Biochemist: Which surface of the target does this binder cover?

Structural biologist: The target is a bacterial dinitrogenase iron-molybdenum cofactor biosynthesis protein, and the binder lies across two helical stretches and a glycine-rich loop. The structures and binding effects we discuss are all computed from modelled interfaces, with nothing measured.

Biochemist: The target reads: MKVCISSVGNNLDSAVDPRFGRCAFFLIVDSETGQFEAIANPGANFGGGAGIAAAQLVASRGVKAVISGNFGPNAFGVLQSAGIKIYPGALNMTAKQALLALKEDKLQETSQPSGPNYMGMPGGMPRGGGLGRGGWWNRPRR

The starting minibinder, our first template, has 79 residues: QPLRFPALMIAPEPPGTVGFYSSDVEEIRRAFREIPESERPVTVFIFLGEDVPPFTYKVRTEAEFERVVEEYRRRLRQQ

The predicted pose of the binder on its target:
Amino acid sequence: MKVCISSVGNNLDSAVDPRFGRCAFFLIVDSETGQFEAIANPGANFGGGAGIAAAQLVASRGVKAVISGNFGPNAFGVLQSAGIKIYPGALNMTAKQALLALKEDKLQETSQPSGPNYMGMPGGMPRGGGLGRGGWWNRPRR
Amino acid sequence: QPLRFPALMIAPEPPGTVGFYSSDVEEIRRAFREIPESERPVTVFIFLGEDVPPFTYKVRTEAEFERVVEEYRRRLRQQ
């Protein structure tokens, strides 16, 4: 599966960048083959909305899981809504170590909203969520 | 491009979703109306600020969409 790792550099020996939205690079890694693509984060220096832009970029690449140190509330909300698994707390390790930790089930996924403002967030108006459906933007981007 | 708050985003159901983000409610309304009913519900986000968790809503009908727009406007008046 495709895994995104926030990184300070452009290779798997680089340290995990603890900031998801403002990391230097996204490493998009095939967890089975270890092959990867490095993407310089275009939003690293945005005045605002960096977390939203980062989450949108990651979702556009068909990523199934994201590893970083910290996720801001907007990034978390967008990633969670996209059905992407979120692994915070990957500190003091390389991207390669973080990928291995994920494969060994040593990273803890967060799937719960945290903080007071998402504690009542509805899955839909006035009813809980529906199943994902194909749509005009659901087509592969490529 | 930098994103500005406050704003709305409309996105399809997972997986692999990419949303359309705008501070212009009319652009979001137009996007919603272009979505066939068979491809609904969609997720509408209210982003009020960089460190404010978003509000998310599953929206199927125009009535539901307009209620989210009213909620957005209400929250702006409280800012």

Each step makes swaps in the template, the best design so far. Would G16D, F55H and T56I together hurt its grip on the target?

Structural biologist: No, they are predicted to improve it, and this becomes the template. Binder Thr56 only grazes the target, whereas Ile56 packs against target Gly77 and Met125. The binder's Asp16 and His55 make little or no contact. A hydrophobic side chain may suit the space over a glycine, but with three swaps and a shifted pose, the credit is uncertain.

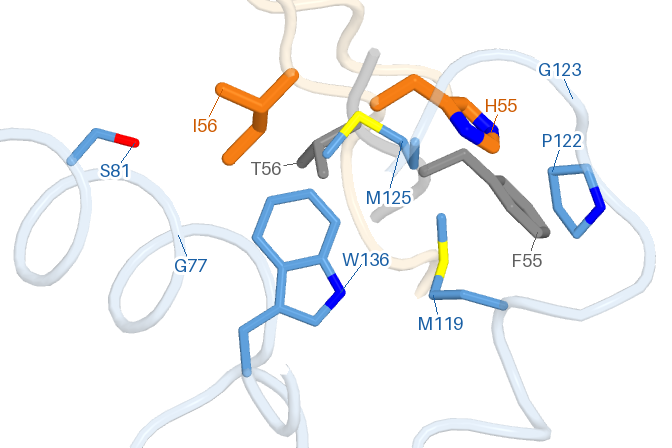
T56I and F55H near target Gly77 and Met125, with old side chains gray, new ones orange and target residues blue. Throughout, dashed lines are the polar contacts of just the one model drawn; the text goes by what most predictions agree on, which may be fewer bonds.

Biochemist: Is the V52Y, P54R, E71N variant worth pursuing?

Structural biologist: No, it is predicted to bind far worse, with no reliable placement on the target. In the template, binder Pro54 rests on target Pro73 and Asn74, Val52 brushes them, and Glu71 has no lasting contact. Two larger side chains might crowd that spot.

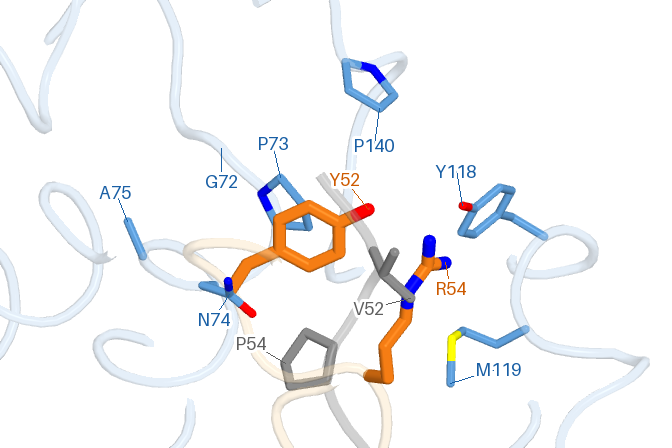
V52Y and P54R overlaid on the template's pose, near target Pro73 and Asn74.

Biochemist: Does M9I make a weaker or stronger partner?

Structural biologist: Much weaker, the prediction says. Binder Met9 reaches from the first strand to target Gln56 and Val78, while Ile9 hardly meets the target. The pose moves, and binder Gly19 loses its backbone hydrogen bond to target Gln56. A shorter, branched side chain probably lacks the reach.

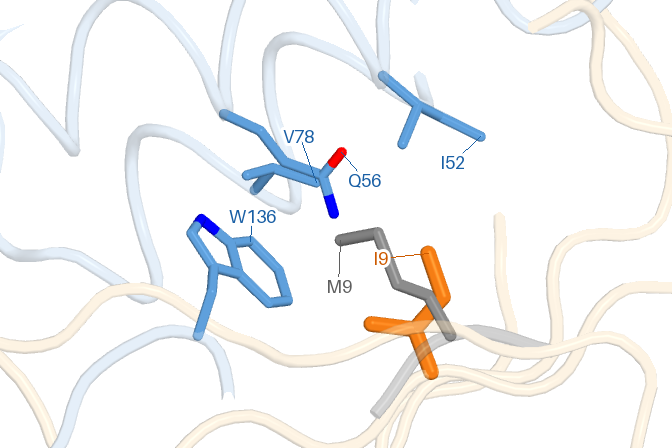
M9I with target Ile52, Gln56 and Val78.

Biochemist: Would P54F alone hurt the grip?

Structural biologist: Yes, predicted binding drops sharply, and no convincing pose emerges. Phenylalanine is hydrophobic too, so the fit against target Pro73 and Asn74 probably depends on proline's compact ring or the way it stiffens the binder's loop.

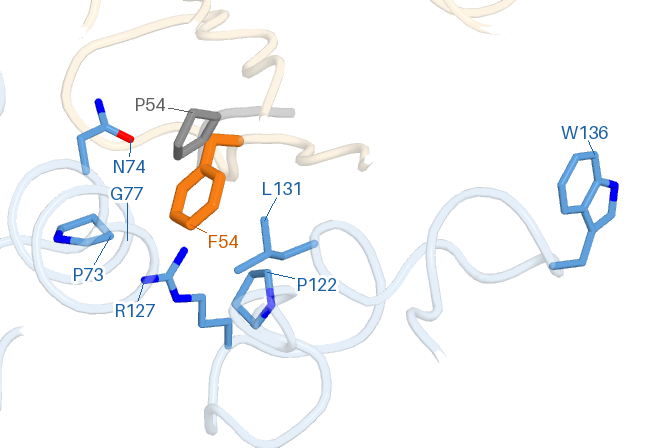
P54F with target Pro73, Asn74 and Gly77.

Biochemist: Is V18I with E50R and P54V worth pursuing?

Structural biologist: No, it is expected to bind far worse, and its position is unresolved. In the template, binder Val18 touches target Ser60, and binder Glu50 hydrogen-bonds to the backbone of target Gly49. Losing binder Pro54 could be enough, though the swaps cannot be separated.

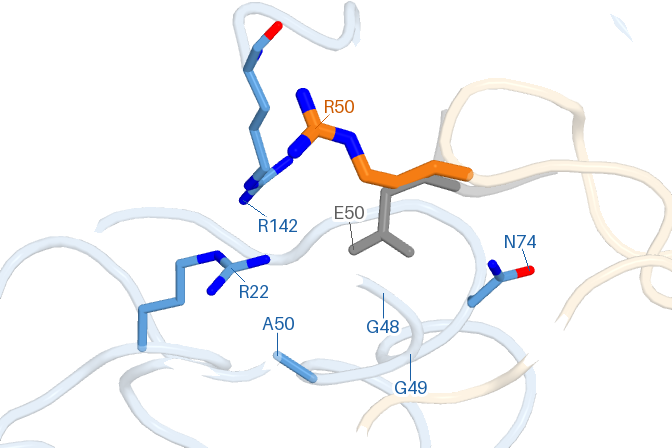
E50R overlaid on the template's pose, near target Arg22 and Gly49.

Biochemist: Do E13F, D16G and F20K make a weaker or stronger partner?

Structural biologist: Stronger, it appears from the prediction, so this is the new template, with glycine back at position 16. None of these positions holds a steady contact before or after. As the pose shifts, binder Val18 gains target Gln56 and binder Pro14 leaves target Ala82, but that hardly explains the improvement.

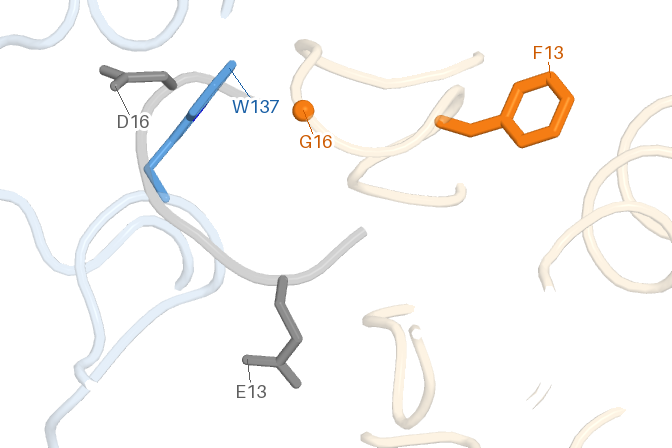
D16G and E13F near target Trp137, with the old binder overlaid on the new pose.

Biochemist: Would F47N hurt the grip?

Structural biologist: Yes, the predicted loss is large, and the binder finds no dependable pose. Its Phe47, on the third strand, packs against target Ile52, Asn74 and Val78, bridging both helical stretches. Small, polar asparagine presumably cannot cover that largely hydrophobic patch.

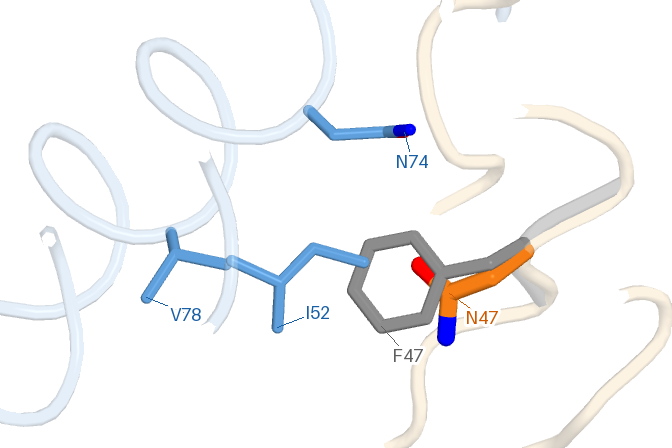
F47N overlaid on the template's pose, with target Ile52, Asn74 and Val78.

Biochemist: Is L3F with P53I and P54N worth pursuing?

Structural biologist: No, modelled binding is far worse. Binder Phe3 keeps leucine's packing and adds target Phe46, but loses the backbone hydrogen bond to target Gly48. Binder Ile53 slips away from target Pro73, while Asn54 trades packing for hydrogen bonds to target Pro73 and Asn74. New hydrogen bonds need not make up for lost fit.

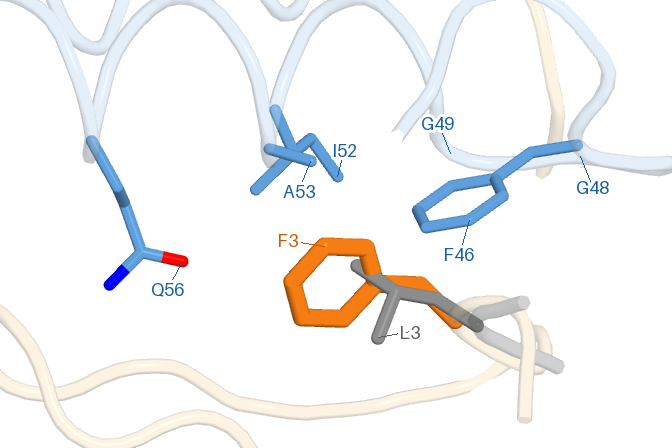
L3F with target Phe46, Gly48 and Ile52.

Biochemist: Does F45Y make a weaker or stronger partner?

Structural biologist: Weaker, according to the prediction. Binder Tyr45 still packs on target Val78 and Ser81, but the pose shifts and phenylalanine's contact with target Trp136 disappears. The added hydroxyl may be awkward to accommodate without a hydrogen-bonding partner.

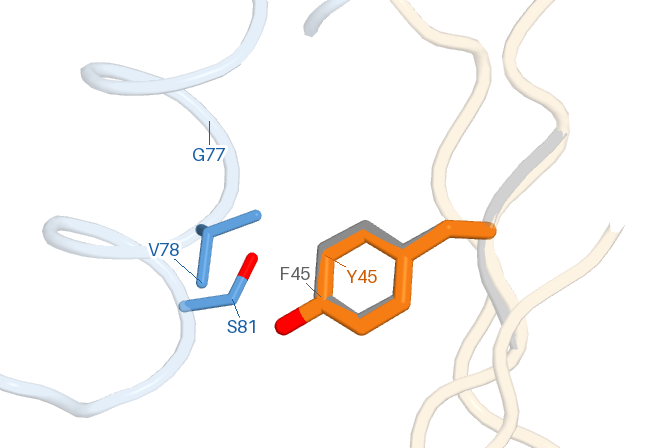
F45Y near target Val78 and Ser81, with the old binder overlaid on the new pose.

Biochemist: Would P53M hurt the grip?

Structural biologist: No, predicted binding holds about steady, and the template stays. Binder Met53 keeps the packing on target Pro73 and adds target Pro113, while binder Phe13 meets target Ala59. Position 53 seems more forgiving than its neighbour, although the extra contacts bring no clear benefit.

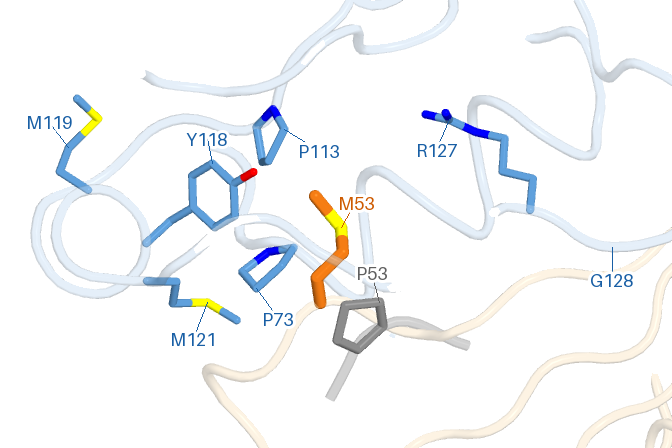
P53M with target Pro73 and Pro113.

Biochemist: Is M9Q worth pursuing?

Structural biologist: No, it is predicted to bind much worse. Binder Gln9 only skims target Gln56 and loses target Val78. Glutamine is about as long as methionine but polar, so together with M9I this suggests the site wants both reach and hydrophobicity.

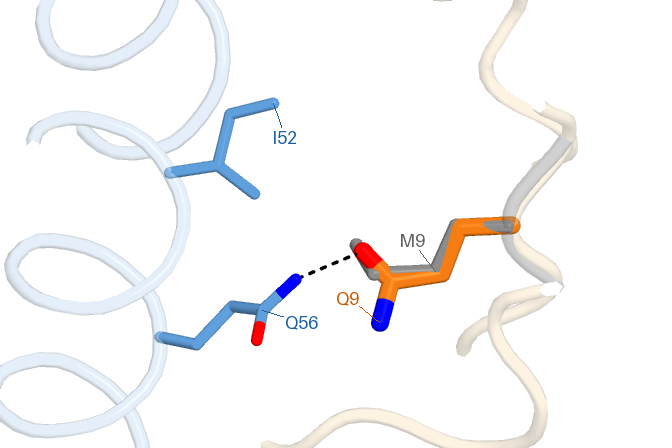
M9Q near target Ile52 and Gln56, with the old binder overlaid on the new pose.

Biochemist: Do F45I, F47Y and P54K make a weaker or stronger partner?

Structural biologist: Far weaker in the modelling, with no trustworthy pose. All three replace residues that pack around target Asn74 or Val78. A smaller side chain, an added hydroxyl and a new charge could each disturb that surface.

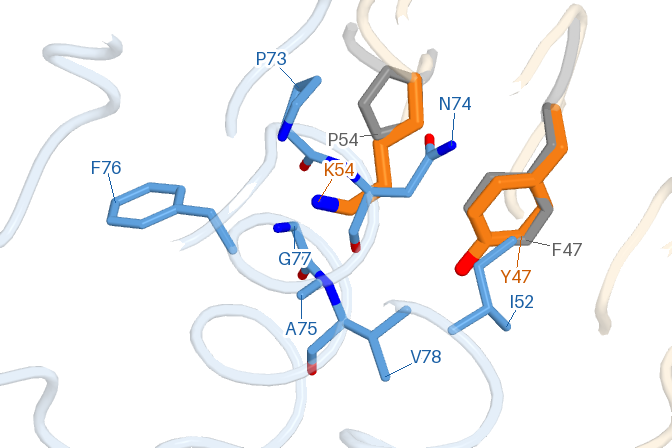
P54K and F47Y overlaid on the template's pose, near target Pro73, Asn74 and Val78.

Biochemist: Would L3P, H55F and I56T hurt the grip?

Structural biologist: Yes, severely, by the prediction. Binder Pro3 loses leucine's packing on target Gly49, Ile52 and Ala53, along with the backbone bond to target Gly48; proline has no amide hydrogen to donate. The other swaps restore starting residues, with binder Thr56 giving up target Gly77 and position 55 making no steady contact either way.

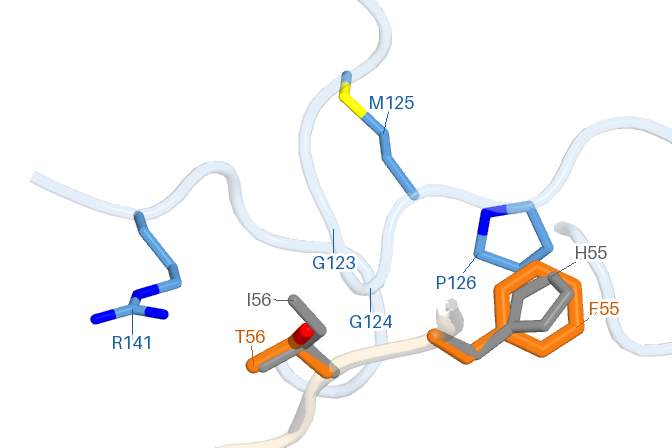
I56T and H55F near target Gly124 and Met125, with the old binder overlaid on the new pose.

Biochemist: Is E50R worth pursuing by itself?

Structural biologist: No, computed binding is far worse. Binder Glu50 hydrogen-bonds to target Gly49 and Asn74, and in the starting design it forms a salt bridge with target Arg22. Arginine loses the bonds and puts a positive charge beside that same Arg22. Repulsion may drive the shift that also costs binder Leu3, Val18 and Tyr21 some packing.

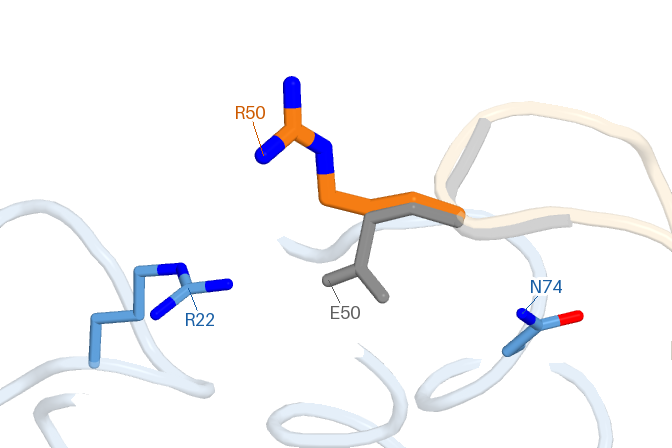
E50R near target Arg22 and Asn74, with the old binder overlaid on the new pose.

Biochemist: Do L3E, A11Q and Y21F make a weaker or stronger partner?

Structural biologist: Weaker, the model suggests. Binder Glu3 barely reaches the glycine-rich loop, losing leucine's packing and backbone bond. Binder Gln11 gives up alanine's contact with target Trp136, while Phe21 keeps tyrosine's hold on target Ile52. A charge in place of leucine is a plausible cause, though it is not isolated.

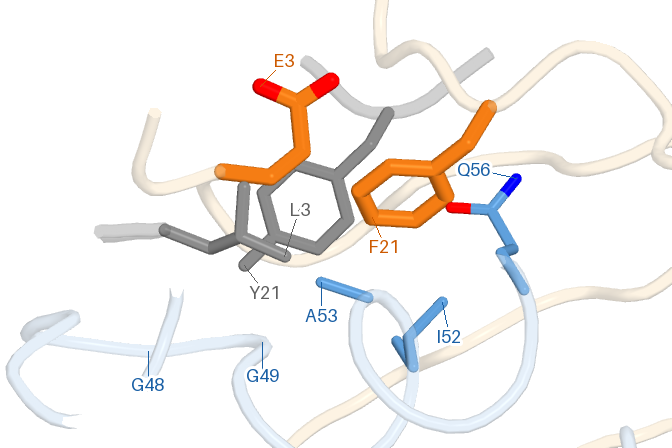
L3E and Y21F with target Gly48, Gly49 and Ile52.

Biochemist: Would Q1F, P2Q and I56M hurt the grip?

Structural biologist: Yes, they are expected to weaken it. Binder Phe1 packs on target Phe46, Gln2 moves to target Gly47, and Met56 adds target Tyr118, with new backbone bonds at both sites. Binder Leu3 loses target Ile52, which may matter, but the contacts leave the decline largely unexplained.

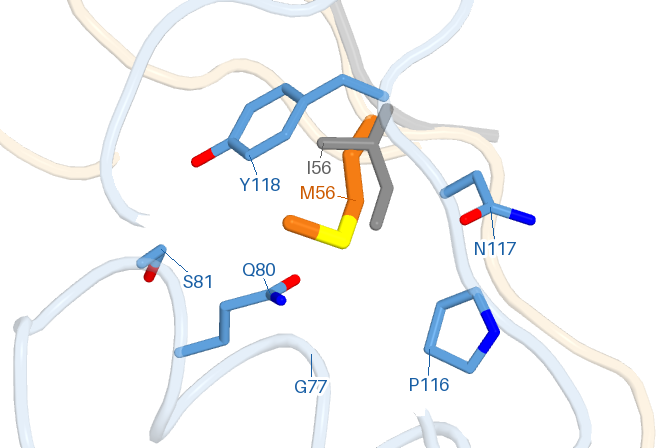
I56M near target Gly77 and Tyr118, with the old binder overlaid on the new pose.

Biochemist: Is F45S with F47M and V52W worth pursuing?

Structural biologist: No, predicted binding is far worse, and the binder cannot be placed with confidence. Both aromatic rings covering target Val78 are gone, and a bulky tryptophan replaces the valine that skims target Pro73 and Asn74. Either change could spoil the fit.

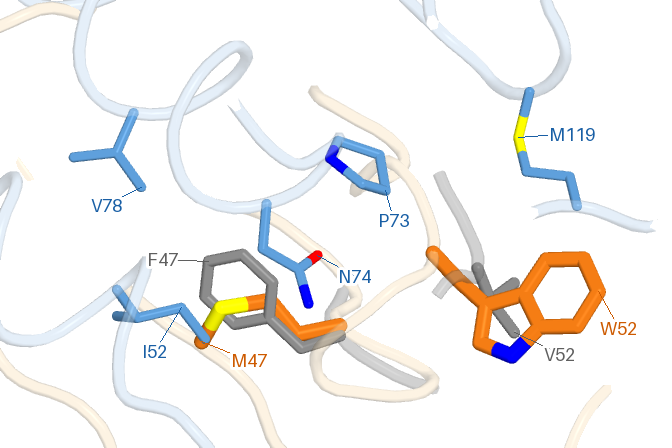
V52W and F47M overlaid on the template's pose, near target Ile52, Asn74 and Val78.

Biochemist: Does P12R make a weaker or stronger partner?

Structural biologist: Stronger in the prediction, so it becomes the template. Binder Pro12 packs on target Trp136, yet Arg12 has no steady contact, and binder Val18 loses target Gln56. The contacts do not account for the gain; the loop may simply settle differently.

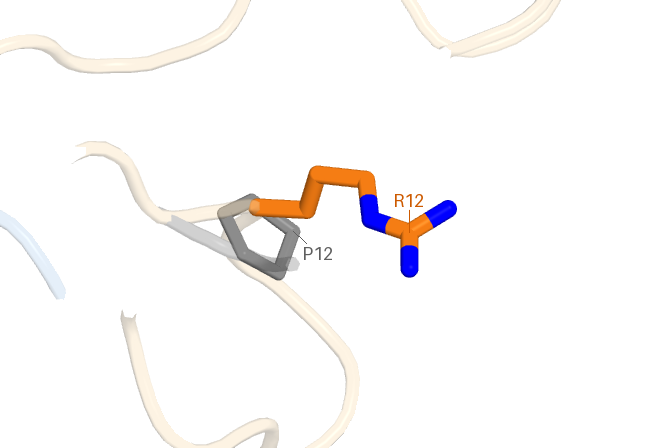
P12R, with the old binder overlaid on the new pose and no target residue close enough to draw.

Biochemist: Which design is best overall?

Structural biologist: That last template, carrying P12R, E13F, F20K, F55H and T56I. It is predicted to bind far better than the start, with a confidently modelled interface in which binder Phe13 now packs on target Ser81 and Ala82.

Its sequence is: QPLRFPALMIARFPPGTVGKYSSDVEEIRRAFREIPESERPVTVFIFLGEDVPPHIYKVRTEAEFERVVEEYRRRLRQQ

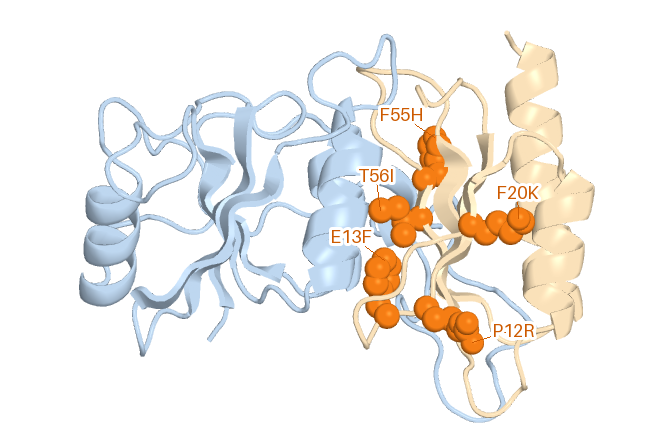
The final complex, with the target pale blue, the binder pale orange and side chains that differ from the start as orange spheres.

Biochemist: So what does this target want from a binder?

Structural biologist: The predictions favor hydrophobic cover for target Ile52 and Val78, with binder Phe47 spanning both, Phe45 beside it and a long, unbranched Met9 reaching target Gln56 and Val78. They also favor binder Pro54 against target Pro73 and Asn74, and acidic Glu50 near target Gly49 and Arg22. Binder Leu3 along the glycine-rich loop and Ile56 over target Gly77 look useful, though that evidence comes from combined swaps.

Binder position 53 tolerates methionine, and gains can come from residues with no steady target contact. The predictions argue against polar side chains at binder positions 9, 45 and 47, branching at 9, replacing Pro54, or placing a positive charge beside target Arg22.